# Reading an antibody interface on a helical TPR protein

The antibody in this study covered a mostly helical surface of a TPR repeat-containing protein from Scytonemataceae. That surface had hydrophobic patches at either end, with amides and charged side chains between them. All structures and binding effects described here came from computation, not from laboratory measurement.

Target sequence, possibly a single domain: MHKSFEEYEQFIEEYNKFLQDYARSSELITAMKTLQQQNPQASLLYQEAVQAHIDATNAYIKTVAMYKQLVLKWLLVAESCHKHR

Starting antibody Fv: VH: EVQLQESGPSLVKPSQTLSLTCSVTGDSITDDFWSWIRKFPGNKLEYMGYIYDEPFPYYHPSLKSRISITRDTSKNQYYLQLNSVTTEDTATYYCASRKRSVWGAGTTVTVSS VL: DIVLTQSPATLSVTPGDSVSLSCRASQSIRRDLHWYQQKSHESPRLLIKYVLVRMSGIPSRFSGSGSGTDFTLSINSVETEDFGMYFCQQSLRRPFTFGGGTKLEIK

This is the structural model for those sequences.
């Protein structure tokens, strides 16, 4: 139970990191489009937008993997409780 | 057209809990970093934390032991609770939306005996 | 925590002057640096996002530059409406942090 609670808190931390990375990706894409309108020769944000997409994808994959492990552990606990009832 | 408005007491005694409400009009409180930010006397700004669509708030580490940010989607409001306040919590408190780039007008809270 | 150091603390100018405000980060924040203006009795207003991008309605006399740790907000030909506080803010790493501000005031 204590170990499962610590893993849940770690999942929450990783989920919040994904939320930040996703927002950053979305914001940089919008910023890149706006910058091109303000200065058509500008490409300064392109590399940041590409990297932000990669970062958001990696964070998503990690979050899903952690969530899957939590769900599997919850199923094992629920199965154990069901058998004793 | 999105508007945010803080409400709550302007005076709180030390050791009490500061409770503020942010009322949002013109959009639903979904899919965003619904944030609380405060400005101390002397013009220092501190990002206190946020709540997103999932009820998993983020808090500044220095506040984590005494802060709570919650929401009520049916009222289109979100809330700040700050426990065990001291005079050092005297500040102007703002609610803000990151995605929409909108801040509330701010509410000044004084912590004094 | 990433510390943002703004300089100068106060900048006294005459309308028509051109000025530069500095923001330095304690470690690289790439281009995740934003500029806010706050006038007396108002909430902060986002001017520039990600160093370079002016928000809608922001005059072209405002521009930003820099990357990594050193950033500059430039105001070409200051107007009377520009006086107030300017804050930089980073959003690369939580906790998100603000600089101490630069007060732009009339000489």
């Amino acid at each position: 139970m204590h170990k499962s609670f610590e893993e849940y808190e770690q999942f929450i931390e990783e989920y919040n990191k994904f939320l930040q990375d996703y927002a950053r990706s979305s914001e940089l894409i919008t910023a890149m489009k706006t910058l091109q309108q303000q200065n058509p020769q500008a490409s300064l944000l392109y590399q940041e937008a590409v990297q932000a997409h990669i970062d958001a994808t990696n964070a998503y994959i990690k979050t899903v993997a952690m969530y899957k492990q939590l769900v599997l552990k919850w199923l094992l606990v629920a199965e154990s409780c069901h058998k004793h009832r | 057209e999105v508007q945010l408005q803080e409400s709550g007491p302007s005076l709180v005694k030390p050791s009490q809990t500061l409770s503020l409400t942010c009322s949002v009009t013109g959009d639903s409180i979904t899919d965003d970093f619904w944030s609380w930010i405060r400005k101390f006397p002397g013009n220092k700004l501190e990002y206190m934390g946020y709540i997103y669509d999932e009820p998993f708030p983020y808090y500044h580490p220095s506040l984590k032991s005494r802060i709570s940010i919650t929401r009520d989607t049916s009222k289109n409001q979100y809330y700040l609770q700050l426990n065990s306040v001291t005079t050092e919590d005297t500040a102007t408190y703002y609610c803000a939306s990151r995605k929409r780039s909108v801040w509330g007008a701010g509410t000044t809270v004084t912590v004094s005996s | 925590d990433i510390v943002l150091t703004q300089s100068p603390a106060t900048l006294s100018v005459t309308p028509g002057d051109s000025v530069s405000l500095s923001c330095r980060a304690s470690q690289s924040i790439r281009r995740d640096l934003h500029w806010y203006q706050q006038k007396s009795h108002e909430s902060p207003r986002l001017l520039i996002k990600y160093v370079l991008v002016r928000m809608s309605g922001i005059p072209s006399r405002f521009s930003g530059s820099g990357s990594g740790t050193d950033f500059t907000l430039s105001i070409n030909s200051v107007e009377t409406e520009d006086f107030g506080m300017y804050f930089c803010q980073q959003s690369l790493r939580r906790p998100f942090t603000f600089g101490g501000g630069t007060k732009l005031e009339i000489k």

H: and L: mark the antibody's heavy and light chains, each numbered sequentially, and unprefixed residues belong to the target. Each variant was compared with the reference, the best design up to that point.

## 1. H:Phe56→Val, L:Arg31→Tyr, L:Val53→Leu

H:Phe56 had packed on Ile12 and Tyr15, L:Arg31 on Leu45 and Glu48, and L:Val53 on Ala31 and Thr34. Predicted binding stayed about level, so the starting design remained the reference. H:Val56 traded Ile12 for Leu19, L:Tyr31 kept the same partners, and the longer L:Leu53 also reached Leu35. Small gains and losses may have cancelled.

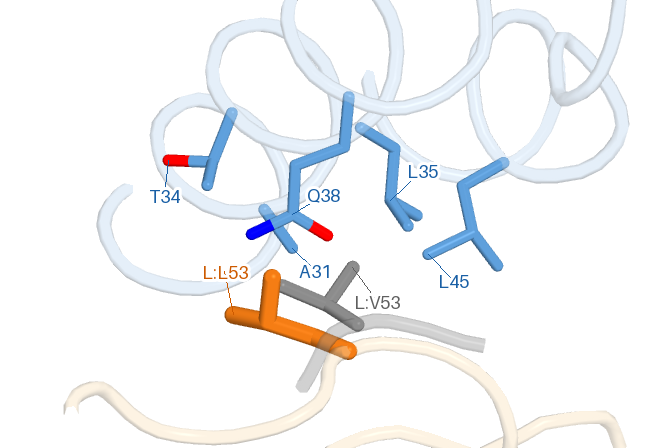
L:Val53→Leu is shown near Ala31, Thr34 and Leu35, with the old side chain gray, the new one orange and the target blue. Here and below, any dashes link polar atoms that lie close in one sampled model; the discussion ignores those that don't recur across predictions.

## 2. H:Arg98→Leu, L:Arg30→His

H:Arg98 had hydrogen-bonded to Gln20 and formed a salt bridge with Glu27, while L:Arg30 had paired with Glu48. The variant was predicted to bind worse. Neither replacement held a steady contact, and losing both salt bridges was the likely cost.

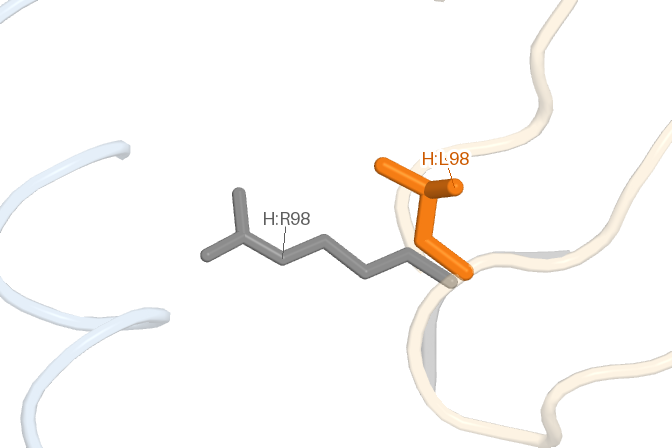
H:Arg98→Leu is shown with the old binder laid onto the new pose and no target residue near enough to draw.

## 3. H:Asp53→Asn, L:Arg31→Tyr, L:Val51→Ser

Of the old residues, only L:Arg31 had steadily touched the target, at Leu45 and Glu48. Computed binding went up, and this variant became the reference. L:Tyr31 kept both partners, H:Asn53 grazed Tyr15, and L:Ser51 made no steady contact. A ring may suit Leu45, but the same tyrosine had appeared in variant 1 without a net gain, so the cause remained unclear.

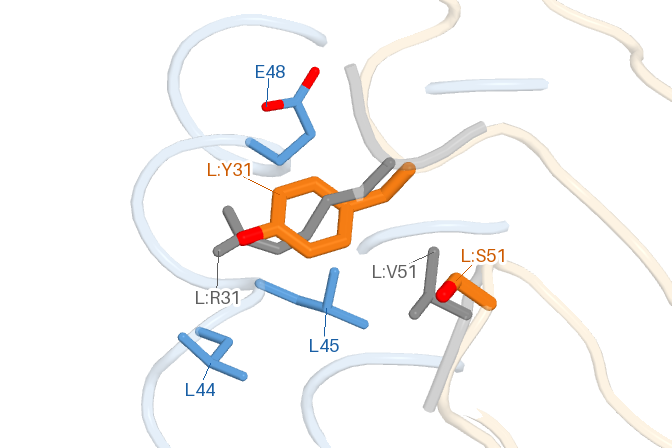
L:Arg31→Tyr and L:Val51→Ser are shown with Leu44, Leu45 and Glu48.

## 4. H:Tyr52→Arg, H:Arg98→Ile, L:Arg30→Val

H:Tyr52 had rested on Leu19, and the two arginines had bridged to Glu27 and Glu48. Computed binding fell sharply. Both bridges vanished, and H:Arg52 only brushed Leu19 and Ala23. A charge beside these nonpolar residues probably added to the damage.

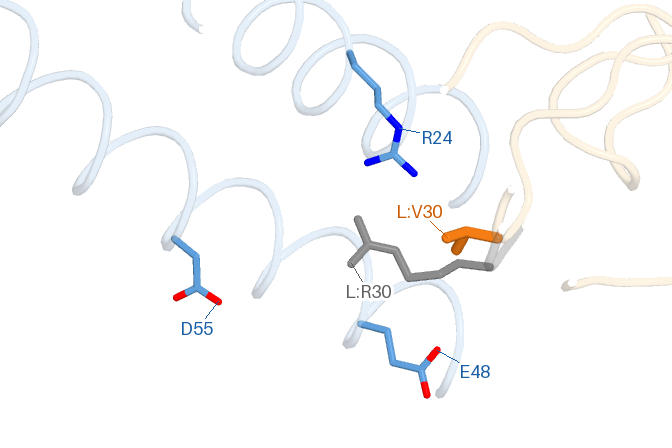
L:Arg30→Val is shown with Arg24, Glu48 and Asp55.

## 5. H:Phe33→Leu, L:Tyr50→Glu, L:Arg54→Ser

H:Phe33 had covered Leu19, Gln20 and Ala23. L:Tyr50 had lain against Arg24, Glu27, Leu28 and Ala31, hydrogen-bonding to Glu27, and L:Arg54 had made a backbone hydrogen bond with Gln38. Predicted binding was far worse. The complex could not be modelled reliably, so new contacts were unknown. Losing two rings and placing an acid near Glu27 were plausible causes.

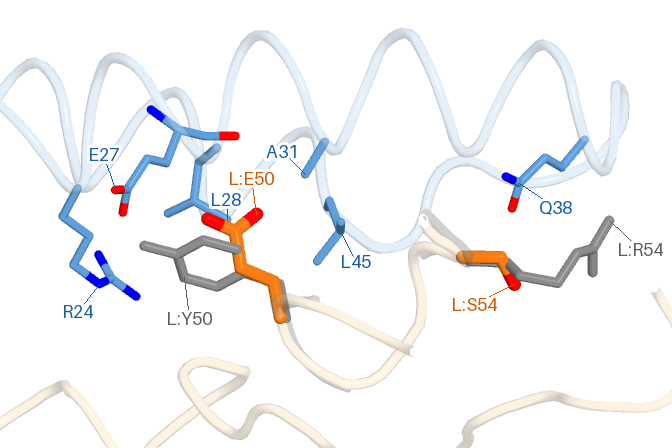
L:Tyr50→Glu and L:Arg54→Ser are laid onto the earlier pose, near Arg24, Glu27, Leu28 and Gln38.

## 6. H:Asn53→Asp, H:Glu54→Gln

H:Asn53 had skimmed Tyr15, and H:Glu54 had no steady partner in the reference. Computed binding hardly moved, and the reference stood. H:Gln54 packed on Tyr15 while H:Asp53 lost touch, suggesting that it mattered little which position carried the acid.

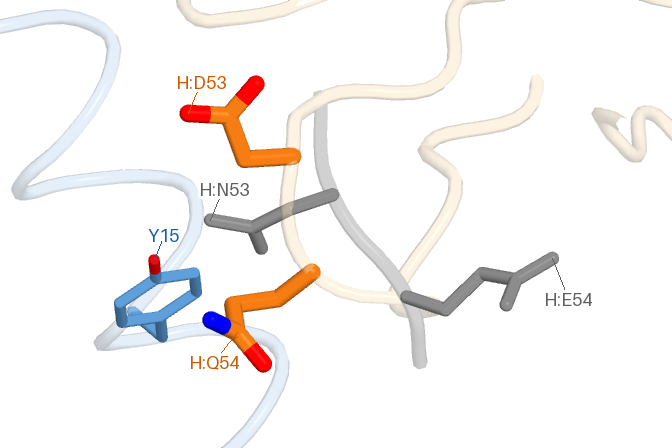
H:Asn53→Asp and H:Glu54→Gln are shown beside Tyr15.

## 7. H:Tyr52→Leu, H:Phe56→Leu, L:Leu52→Thr

H:Tyr52 had contacted Leu19; H:Phe56, Phe11, Ile12 and Tyr15; and L:Leu52, Leu35, Leu44 and Leu45. The variant was predicted to bind about as well and was not kept. H:Leu52 retained Leu19, H:Leu56 lay on Tyr15 and Asn16, and L:Thr52 held only Leu44. These hydrophobic patches apparently did not require aromatic partners.

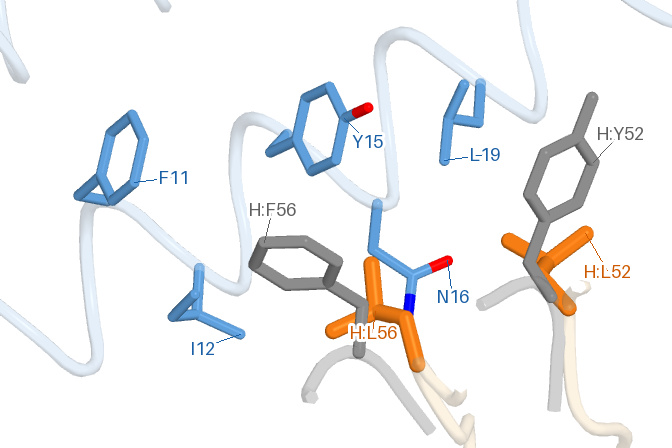
H:Tyr52→Leu and H:Phe56→Leu are shown with Phe11, Ile12, Tyr15, Asn16 and Leu19.

## 8. H:Tyr50→Thr, H:Tyr52→Val, H:Tyr58→Leu

H:Tyr50 had hydrogen-bonded to Asn16, H:Tyr52 had packed on Leu19, and H:Tyr58 had grazed Asn16. Computed binding went down. H:Val52 kept Leu19 and H:Leu58 met Asn16 and Gln20, but H:Thr50 seemed too short to reach the target. Its lost hydrogen bond, along with lost CDR-L3 contacts to both amides, may explain the decline.

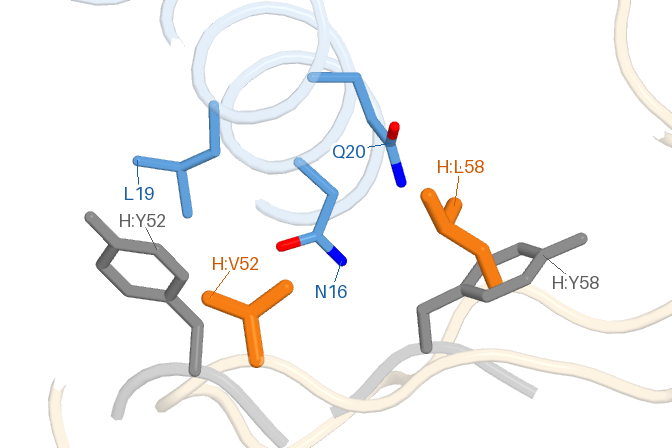
H:Tyr52→Val and H:Tyr58→Leu are shown with Asn16, Leu19 and Gln20.

## 9. H:Phe56→Lys, L:Lys49→Glu, L:Arg54→Val

H:Phe56 had covered Phe11, Ile12 and Tyr15, framework residue L:Lys49 had lightly touched Glu27, and L:Arg54 had bonded to Gln38. The prediction was for much worse binding. All those contacts disappeared. Lysine was probably a poor match for the hydrophobic patch, and L:Glu49 may have been repelled by Glu27.

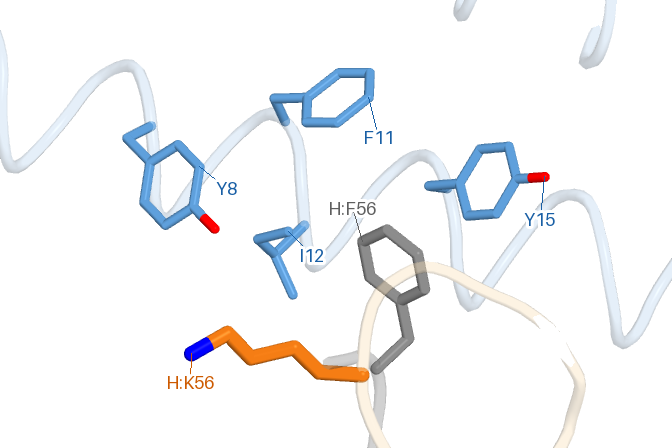
H:Phe56→Lys is shown with Tyr8, Phe11, Ile12 and Tyr15.

## 10. H:Phe56→Ile, L:Arg54→Gln, L:Arg94→Gln

The old residues had contacted the Phe11 patch, Gln38 and Asn16, respectively. Predicted binding was essentially unchanged, as was the reference. H:Ile56 still packed on Ile12 and Tyr15, L:Gln54 kept the backbone hydrogen bond, and L:Gln94 brushed Gln20. Hydrophobic bulk again seemed sufficient at H:56.

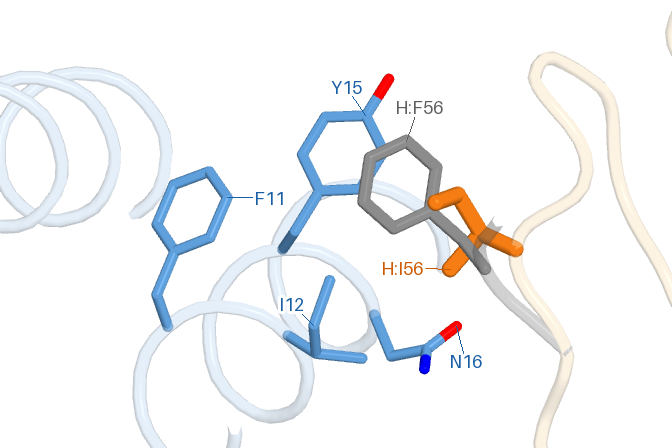
H:Phe56→Ile is shown with Phe11, Ile12, Tyr15 and Asn16.

## 11. H:Tyr58→Trp, L:Val53→Leu

H:Tyr58 had only skimmed Asn16, while L:Val53 had packed on Ala31, Thr34 and Leu35. This variant was predicted to bind better and became the reference. Both larger residues kept the same partners, while the L:Arg54 bond to Gln38 and the L:Leu52 contact with Leu35 dropped away. Snugger packing was possible, but the contacts did not explain the gain.

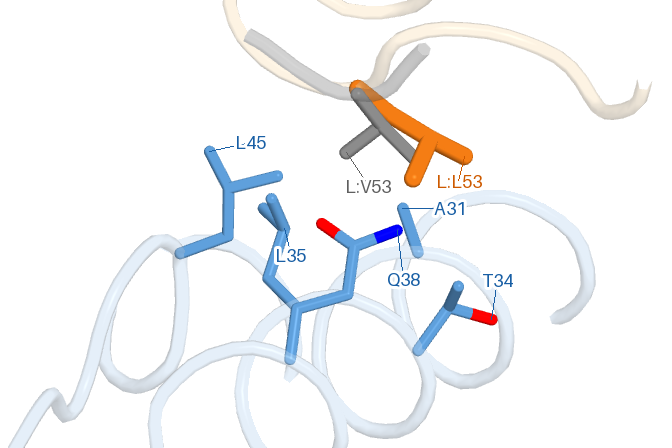
L:Val53→Leu is shown near Ala31, Thr34 and Leu35.

## 12. H:Phe56→Ala, H:Arg98→Tyr

H:Phe56 had sat on the Phe11 patch, and H:Arg98 had engaged Gln20 and Glu27. Computed binding dropped steeply. H:Ala56 only grazed Asn16, and H:Tyr98 merely brushed Ala23 and Glu27. Alanine was presumably too small to cover the patch, and tyrosine could not replace a positive charge.

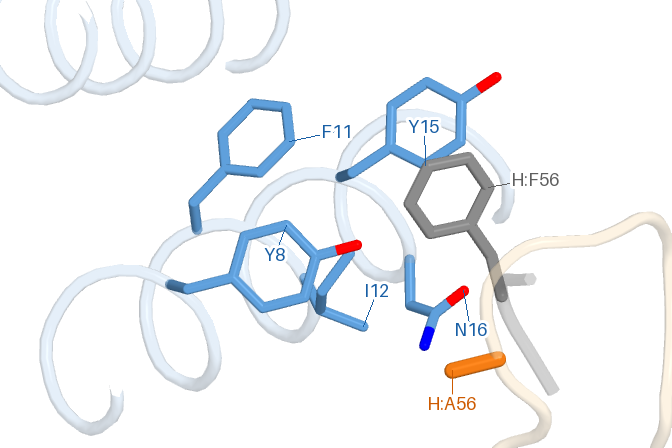
H:Phe56→Ala is shown with Phe11, Ile12, Tyr15 and Asn16.

## 13. L:Arg30→Asn, L:Asp32→Ala

L:Arg30 had paired with Glu48 and L:Asp32 with Arg24, though each also lay near a like charge. The variant was predicted to bind far worse. L:Asn30 packed on Glu48 and L:Ala32 skimmed it, but both salt bridges were gone. Their attraction had apparently outweighed the repulsion.

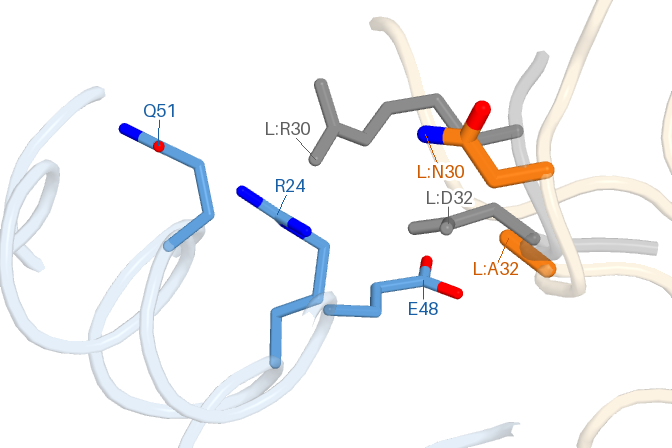
L:Arg30→Asn and L:Asp32→Ala are shown with Arg24, Glu48 and Gln51.

## 14. H:Pro55→Ile, L:Tyr50→Val, L:Ser91→Pro

H:Pro55 had grazed Tyr8, L:Tyr50 had spanned Arg24, Glu27 and Leu28, and L:Ser91 had made a backbone hydrogen bond with Gln20. Computed binding went down a long way. L:Pro91 preserved that bond, H:Ile55 had no steady contact, and L:Val50 touched only Leu28. Glu27 lost both the tyrosine's hydrogen bond and a salt bridge with L:Lys49. That was a likely cause, though moving prolines could also have disturbed the loops.

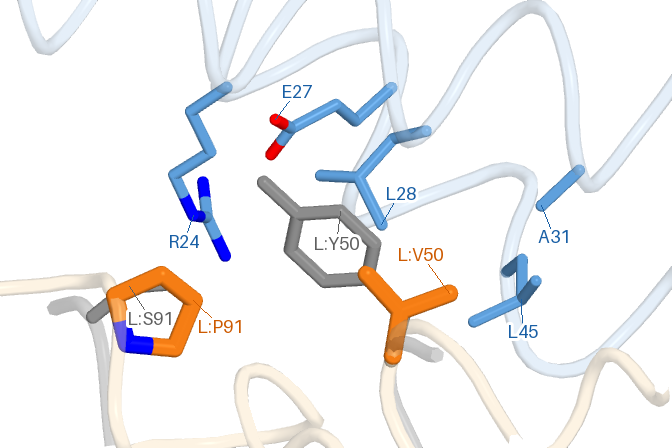
L:Tyr50→Val and L:Ser91→Pro are shown with Arg24, Glu27 and Leu28.

## 15. L:Leu92→Tyr, L:Phe96→Lys

L:Leu92 had lightly touched Gln20 and Arg24, and L:Phe96 had packed on Gln20. Predicted binding worsened. L:Tyr92 only brushed Arg24, L:Lys96 only brushed Gln20, and the L:Ser91 hydrogen bond was lost. Flexible lysine may have supported Gln20 less well than a flat ring.

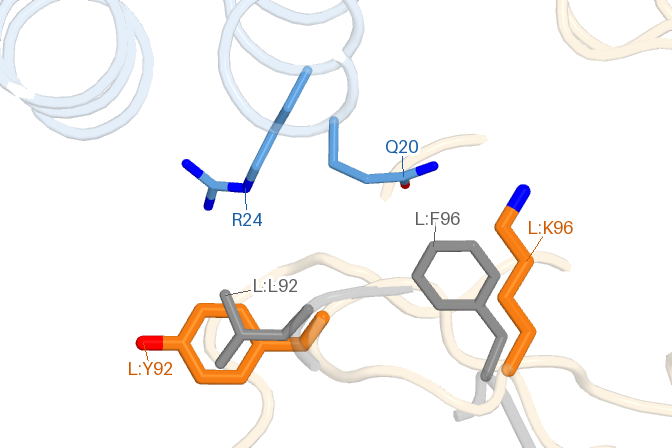
L:Leu92→Tyr and L:Phe96→Lys are shown with Gln20 and Arg24.

## What the target asked of a binder

Variant 11 was the best design overall, predicted to bind far better than the start, with a moderately confident modelled interface. It carried H:Asp53→Asn, H:Tyr58→Trp, L:Arg31→Tyr, L:Val51→Ser and L:Val53→Leu.

Final sequence: VH: EVQLQESGPSLVKPSQTLSLTCSVTGDSITDDFWSWIRKFPGNKLEYMGYIYNEPFPWYHPSLKSRISITRDTSKNQYYLQLNSVTTEDTATYYCASRKRSVWGAGTTVTVSS VL: DIVLTQSPATLSVTPGDSVSLSCRASQSIRYDLHWYQQKSHESPRLLIKYSLLRMSGIPSRFSGSGSGTDFTLSINSVETEDFGMYFCQQSLRRPFTFGGGTKLEIK

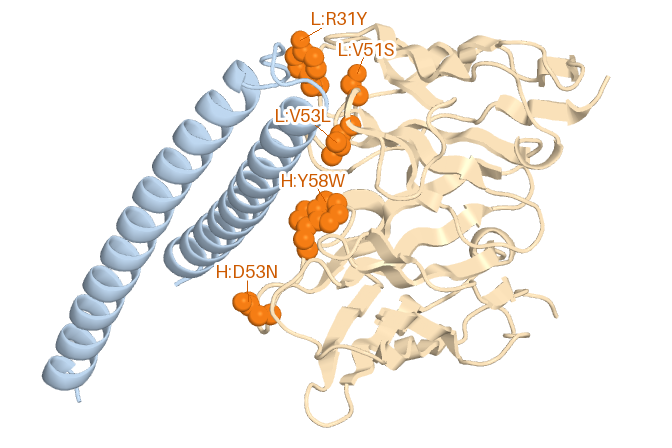
The final complex is shown with the target pale blue, the binder pale orange and the mutated side chains as orange spheres.

No mutation was tested alone, so each positional preference was an inference. The predictions favored complementary charges: H:Arg98 and L:Lys49 at Glu27, L:Arg30 at Glu48, and L:Asp32 at Arg24. They also favored tyrosines at H:50 and L:50, hydrogen-bonding to Asn16 and Glu27, and phenylalanines at H:33 and L:96, against Leu19 and Gln20 respectively.

The hydrophobic patches allowed more choice. H:56 tolerated valine, leucine or isoleucine against Tyr15, and H:52 tolerated leucine against Leu19. Larger residues at H:58 and L:53 accompanied a predicted gain, while the bond to Gln38 appeared dispensable. The predictions argued against removing the arginine salt bridges, placing acids near Glu27, putting positive charges on the hydrophobic patches, or shrinking H:56 to alanine.